A binder for this site on a GAF domain-containing protein from Lactobacillaceae faces a mixed chemical problem. The surface, built from helices and adjoining loops, sets alanines and leucines beside acidic side chains. Covering nonpolar groups releases water favorably, whereas burying a charge is costly unless it finds a partner.

Target sequence: MTPIDSLLPAQLAALSEGETNPITIMANASALLFHALDAVNWAGVYLFSARTGTLDLGPFNGEVACTHIEPGKGVVGTAYAKNQALRVPDVHQFAGHIACDAASNAEIVLPLRHAGQVFGILDIDSTTFDRFSEADEQVLGKFADCLADSLDAATLAKVY

Starting nanobody sequence: EVQLVESGGRLVRTGGSLRLSCAASGLTSSRYSLSWFRQAPGKEREVVADINWTGRILWHADFVKGRFTISRDNAKNTVYLQMNSLKPEDTAVYYCANLVRVNRTFTYHWGQGTQVTVSS

A model of the two together, with the target as the first chain:
């Protein structure tokens, strides 16, 4: 398993340079992850919506996915509620797992934050068990932080 | 055209401190990231640290942990590398760089470099 390239956060910053449209930024971020990481079958974003009270599906690459996830439910909902990254080596052993894609075996989720407050979750699935190491989590955490820096809160609120 | 101009490299003694500057011009957006790289004699360039437009450090090499700090002043379009506790193995040409996307490829736009020499 090839270690995740530590340049990924800088590559996202380069893709986002001069771009203000959050849909465009999130779409390119998901494509970058999906194509740069081996054994990944899904990469995308969930964003909290005050209108629905759920984490709603944002841009992604992979098979069709769950459109609404309740805070506290599943890997994504738990990371949101705890404001905490989760690295799940086997999703089938995660209490309350939501199986949006049956091919997924491992999952890592990273909070997207503005001023410490989580507003969304970066979600990455793999068909390989235990795909994501602690070193991988560090790189992907920086990626998530960079993604959140690129997303304007006022512009996001117009969509979500 | 993008221009990156490094300055501040000089001879310093082991244990000394030095601050490098990178003045950026010709960039079409205020939302850009900058990196410091270094290249020691006979070695390939290696990344030292990356910083985005908000001042968030995106990455830094293990060999500089606790000794080097990247920062930026957006009013001056300048990025700094504060180097403390310098060692002879830090001797290198230090480059400022801006990562850009050209078509489907990520490419660095490089400055000319500034020489740092650390004597024992």

Every structure and outcome here comes from computation rather than measurement. Each variant is made from, and compared with, the best design so far, called the reference.

We begin with L99F in CDR3, where the binder's Leu99 rests against target Ala10, Gln11 and Ala14. Against the target, the L99F form is predicted to perform worse than the reference. It cannot be placed reliably in the model, so crowding by the larger ring is only a guess.

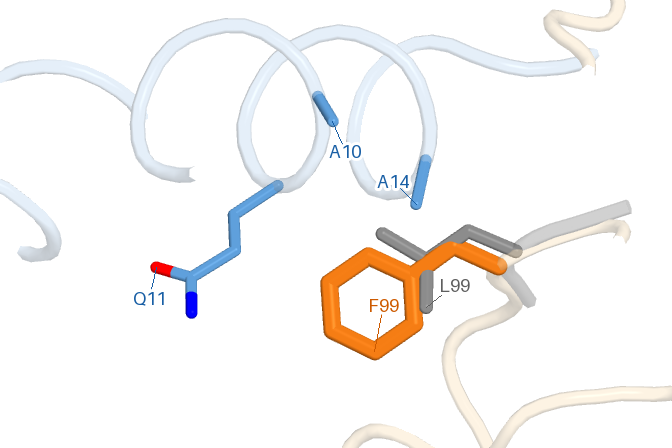
L99F beside target Ala10, Gln11 and Ala14, with the old side chain gray, the new one orange and target residues blue. Dashes in these pictures mark polar contacts in a single prediction; the text follows the consensus of the predictions, so the two can differ.

R101F replaces a CDR3 arginine that lies against target Leu15. Where it is made, predicted affinity climbs, and the variant becomes the reference. Phe101 meets the same leucine, which probably suits a nonpolar ring better than a charged neighbor.

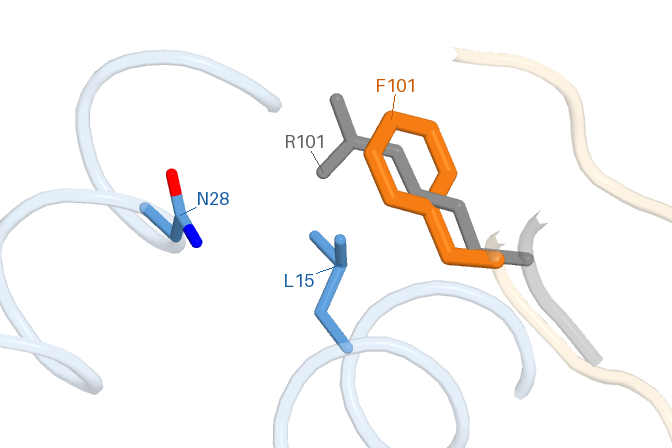
R101F with target Leu15 and Asn28.

S29T, S30D and N98R come together. In CDR1, Ser29 grazes target Gly18 and Ser30 has no lasting contact; in CDR3, Asn98 hydrogen-bonds to target Glu17. Of the two designs, the better predicted binder is the variant, so all three replacements carry forward. Arg98 forms a salt bridge with Glu17, Thr29 settles against Gly18, Asp30 stays free, and binder Trp53 gains contact with target Ser16. Charge pairing plausibly helps, but no replacement is tested alone.

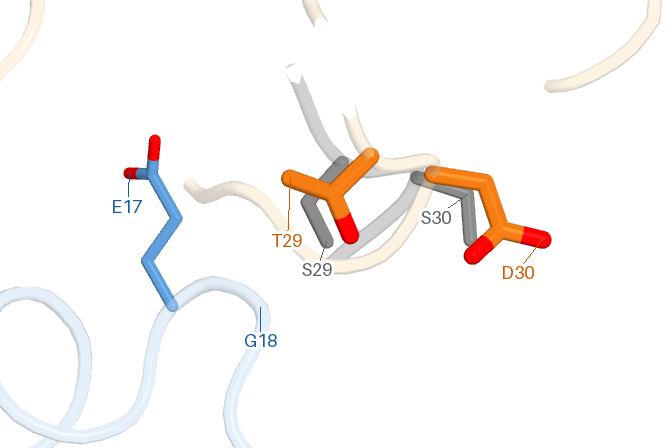
S29T and S30D with target Glu17 and Gly18.

R56K alters a CDR2 arginine that forms salt bridges with target Asp145 and Asp149. The bottom line is poorer predicted binding. Lys56 reaches only Asp149, and the backbone hydrogen bond from binder Ile57 to target Lys142 disappears, so a local shift in CDR2 may contribute.

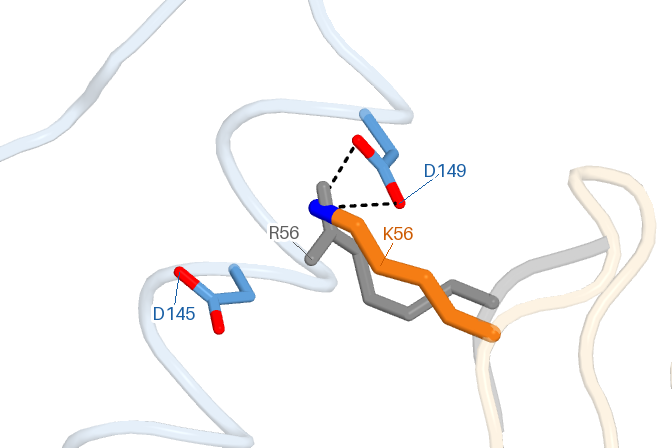
R56K with target Asp145 and Asp149.

Next come Y32F, D50K and F106Y. Binder Tyr32 touches target Glu17, binder Asp50 skims target Leu7 and Ala10, and Phe106 in CDR3 covers target Gln11, Ala14, Leu15 and Leu32. With these installed, the binder is expected to prove inferior. Phe32 keeps its contact, Lys50 presses on Leu7 and Ala10, and Tyr106 hydrogen-bonds to the Gln11 backbone but leaves Leu32. The binder's Ile57 hydrogen bond is also lost. Polar groups against nonpolar surface may be costly, though the blame cannot be apportioned.

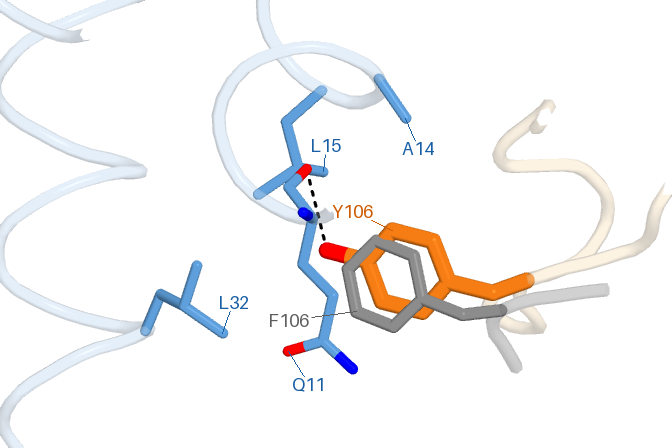
F106Y with target Gln11, Ala14, Leu15 and Leu32.

F106R changes only the phenylalanine covering that patch. This form is predicted to perform far worse than the reference. Arg106 touches and hydrogen-bonds to target Gln11 but abandons Ala14, Leu15 and Leu32, suggesting that a polar bond cannot repay the lost hydrophobic contact.

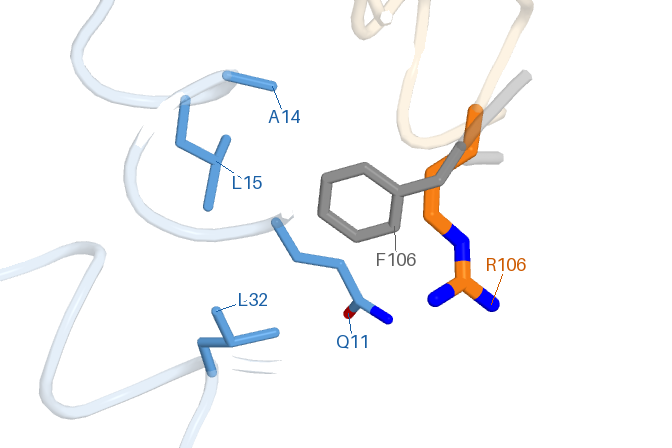
F106R with target Gln11, Ala14, Leu15 and Leu32.

N52L replaces a CDR2 asparagine that hydrogen-bonds to target Asp149. Here modelled affinity climbs, and the variant becomes the reference. Leu52 nestles against target Ala13, Cys146 and Asp149. The added nonpolar contact likely outweighs the lost bond, especially as binder Thr54 and Arg56 still partner the aspartate.

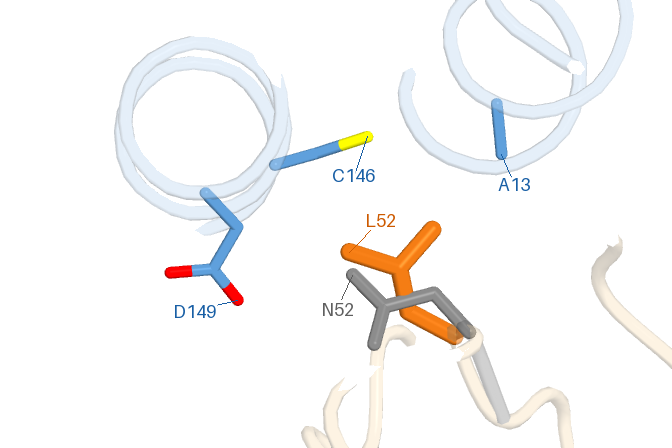
N52L with target Ala13, Cys146 and Asp149.

F106S removes the ring that now lies over target Gln11, Ala14 and Leu15. Between reference and variant, the prediction favors the reference. Ser106 offers only a hydrogen bond to Gln11. Binder Phe101 picks up contacts with Gln11 and Ala14, apparently without making up for the missing ring.

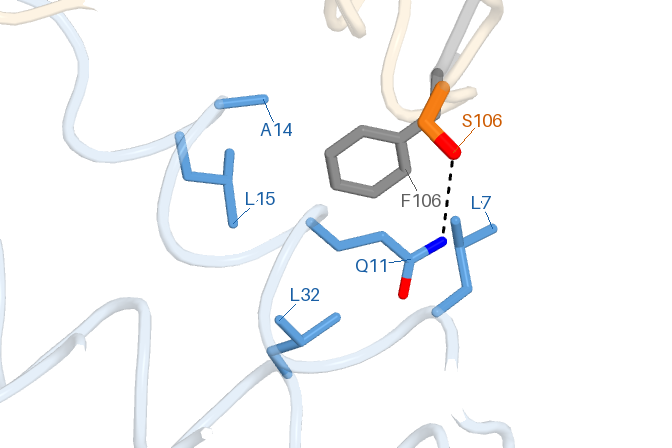
F106S with target Leu7, Gln11, Ala14, Leu15 and Leu32.

D30N neutralizes a CDR1 aspartate that has no stable partner on the target. The computed verdict is that binding is essentially unaffected, and Asp30 stays. Asn30 also makes no lasting contact, which probably explains the indifference.

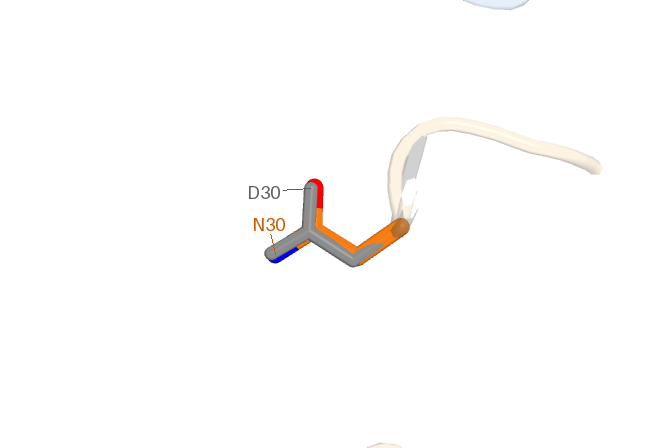
D30N, with no target residue near enough to draw.

L52I, R56Q and F106H together change the binder's leucine by target Ala13, its arginine at Asp145 and Asp149, and its ring over Ala14 and Leu15. With all three installed, the binder is expected to prove far inferior. No dependable arrangement of the complex emerges, so contacts cannot explain the loss.

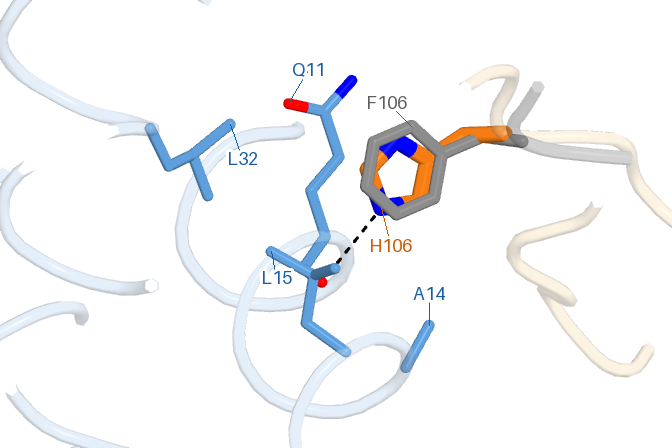
F106H with target Gln11, Ala14, Leu15 and Leu32.

F101Y adds a hydroxyl to the binder ring touching target Leu15. This form performs on a par with the reference in the prediction, and Phe101 is retained. Tyr101 keeps the contact, suggesting that the ring matters and the hydroxyl is tolerated.

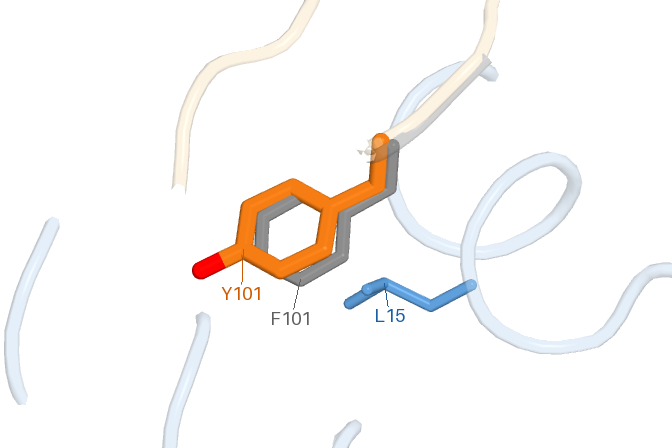
F101Y with target Leu15.

Consider T54S, L58I and F106L. In CDR2, Thr54 hydrogen-bonds to target Asp149 and Leu58 sits against target Pro9 and Cys146, while the binder's Phe106 covers its usual patch. Where these are made, predicted affinity slips. Ser54 scarcely reaches Asp149, Ile58 trades its packing for a backbone hydrogen bond to target Lys142, and Leu106 touches only target Gln11. All three lose packing, so any could contribute.

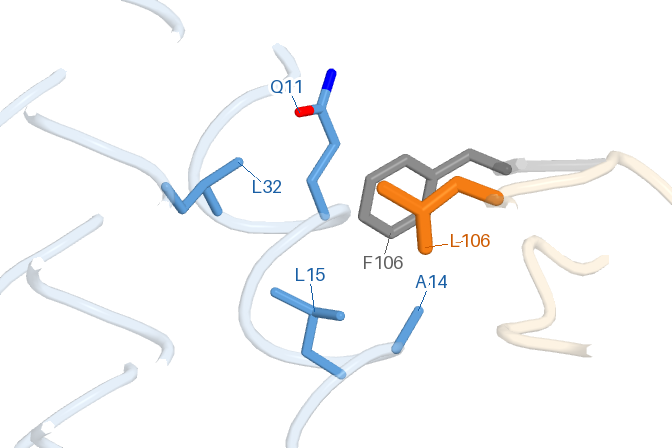
F106L with target Gln11, Ala14, Leu15 and Leu32.

I57Y replaces the CDR2 residue whose backbone bonds to target Lys142. Of the two, the better predicted binder is the reference, by a wide margin. Tyr57 leans on target Asp145 and the backbone bond is gone. Binder Arg31 also loses hydrogen bonds to target Gly18 and Glu19, hinting that the bulky ring shifts the whole nanobody.

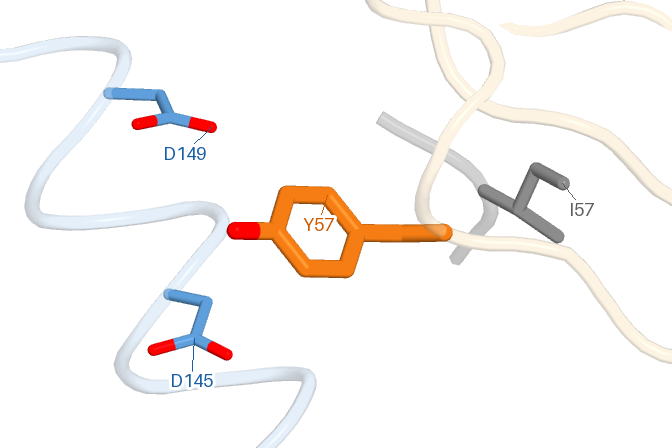
I57Y with target Asp145 and Asp149.

L52N, L58I and F101Y alter the binder's contacts around target Ala13, Pro9 and Leu15, respectively. The bottom line is weaker computed binding. Asn52 and Ile58 exchange packing for hydrogen bonds to target Asp149 and Lys142, while Tyr101 stays on Leu15. The earlier single replacements point toward Asn52 rather than Tyr101; the share of Ile58 is unresolved.

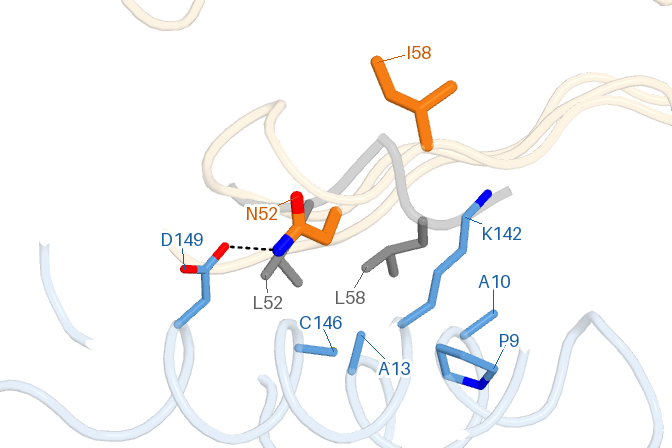
L58I and L52N with target Pro9, Ala10, Ala13, Lys142, Cys146 and Asp149.

L99Y returns to the binder leucine against target Ala10, Gln11 and Ala14. With it installed, we expect an inferior binder. Tyr99 loses Ala14, and binder Ile57 and Trp59 lose their hydrogen bonds to target Lys142 and Ser6. As with phenylalanine, an aromatic ring may be too large to fit here.

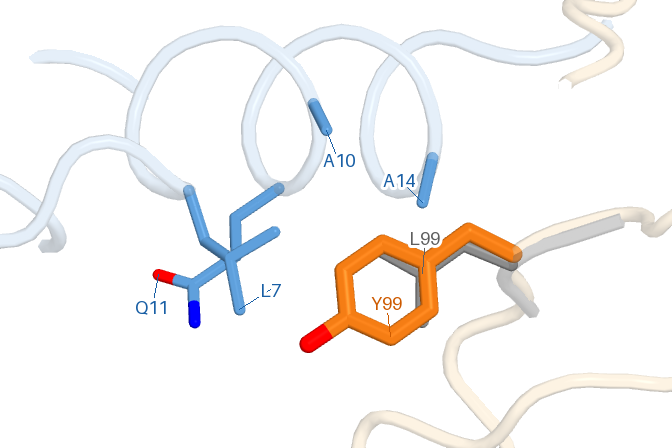
L99Y with target Leu7, Ala10, Gln11 and Ala14.

R56S removes the binder arginine paired with target Asp145 and Asp149. The R56S form is predicted to perform about as well as the reference, which keeps Arg56. Ser56 hydrogen-bonds to Asp149, and binder Arg31, Trp59 and Tyr108 gain contacts with target Thr20, Val139 and Leu7, perhaps in compensation. The salt bridges thus seem dispensable, and losing one cannot by itself explain the lysine result.

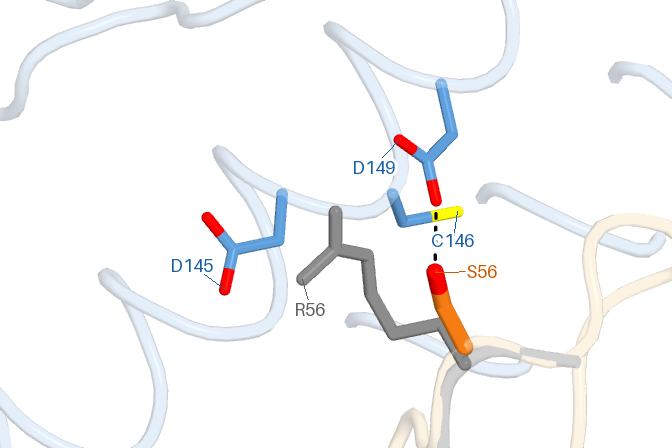
R56S with target Asp145, Cys146 and Asp149.

R31N shortens a CDR1 arginine that hydrogen-bonds to the backbone of target Glu19 and Ser150, and through its own backbone to target Gly18. Where it is made, modelled affinity slips. Asn31 keeps only the Gly18 bond, probably because its side chain lacks the reach for the others.

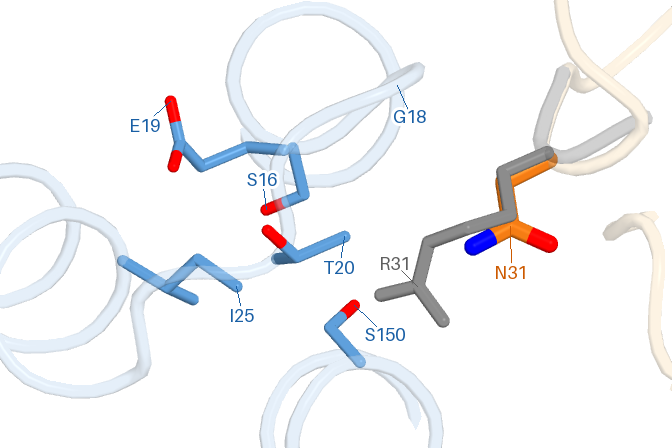
R31N with target Gly18, Glu19, Thr20 and Ser150.

The best design overall carries S29T, S30D, N52L, N98R and R101F. Its interface is modelled with confidence, and it is predicted to bind far better than the start.

Final sequence: EVQLVESGGRLVRTGGSLRLSCAASGLTTDRYSLSWFRQAPGKEREVVADILWTGRILWHADFVKGRFTISRDNAKNTVYLQMNSLKPEDTAVYYCARLVFVNRTFTYHWGQGTQVTVSS

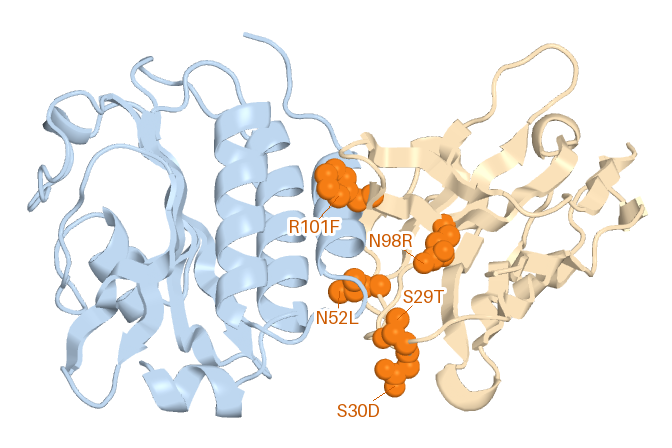
The final complex, with the target pale blue, the binder pale orange and side chains that differ from the start as orange spheres.

The predictions favor a binder that lays well-fitted nonpolar side chains along the target helix from Pro9 to Leu15. That means leucine at binder positions 52 and 99, phenylalanine at 106, and phenylalanine or tyrosine at 101. Binder Trp53 and Leu58 extend this surface, though neither is tested alone. Around it, the favored design uses Arg31 to reach the target backbone, Ile57 to hold a backbone bond to target Lys142, and Arg98, supported only as part of a group, to pair with target Glu17.

Binder position 30 accepts aspartate or asparagine, and position 56 accepts arginine or serine, although lysine fares worse. The predictions disfavor aromatic rings at 99, tyrosine at 57, asparagine at 31, and trading nonpolar contact at 52 or 106 for a hydrogen bond.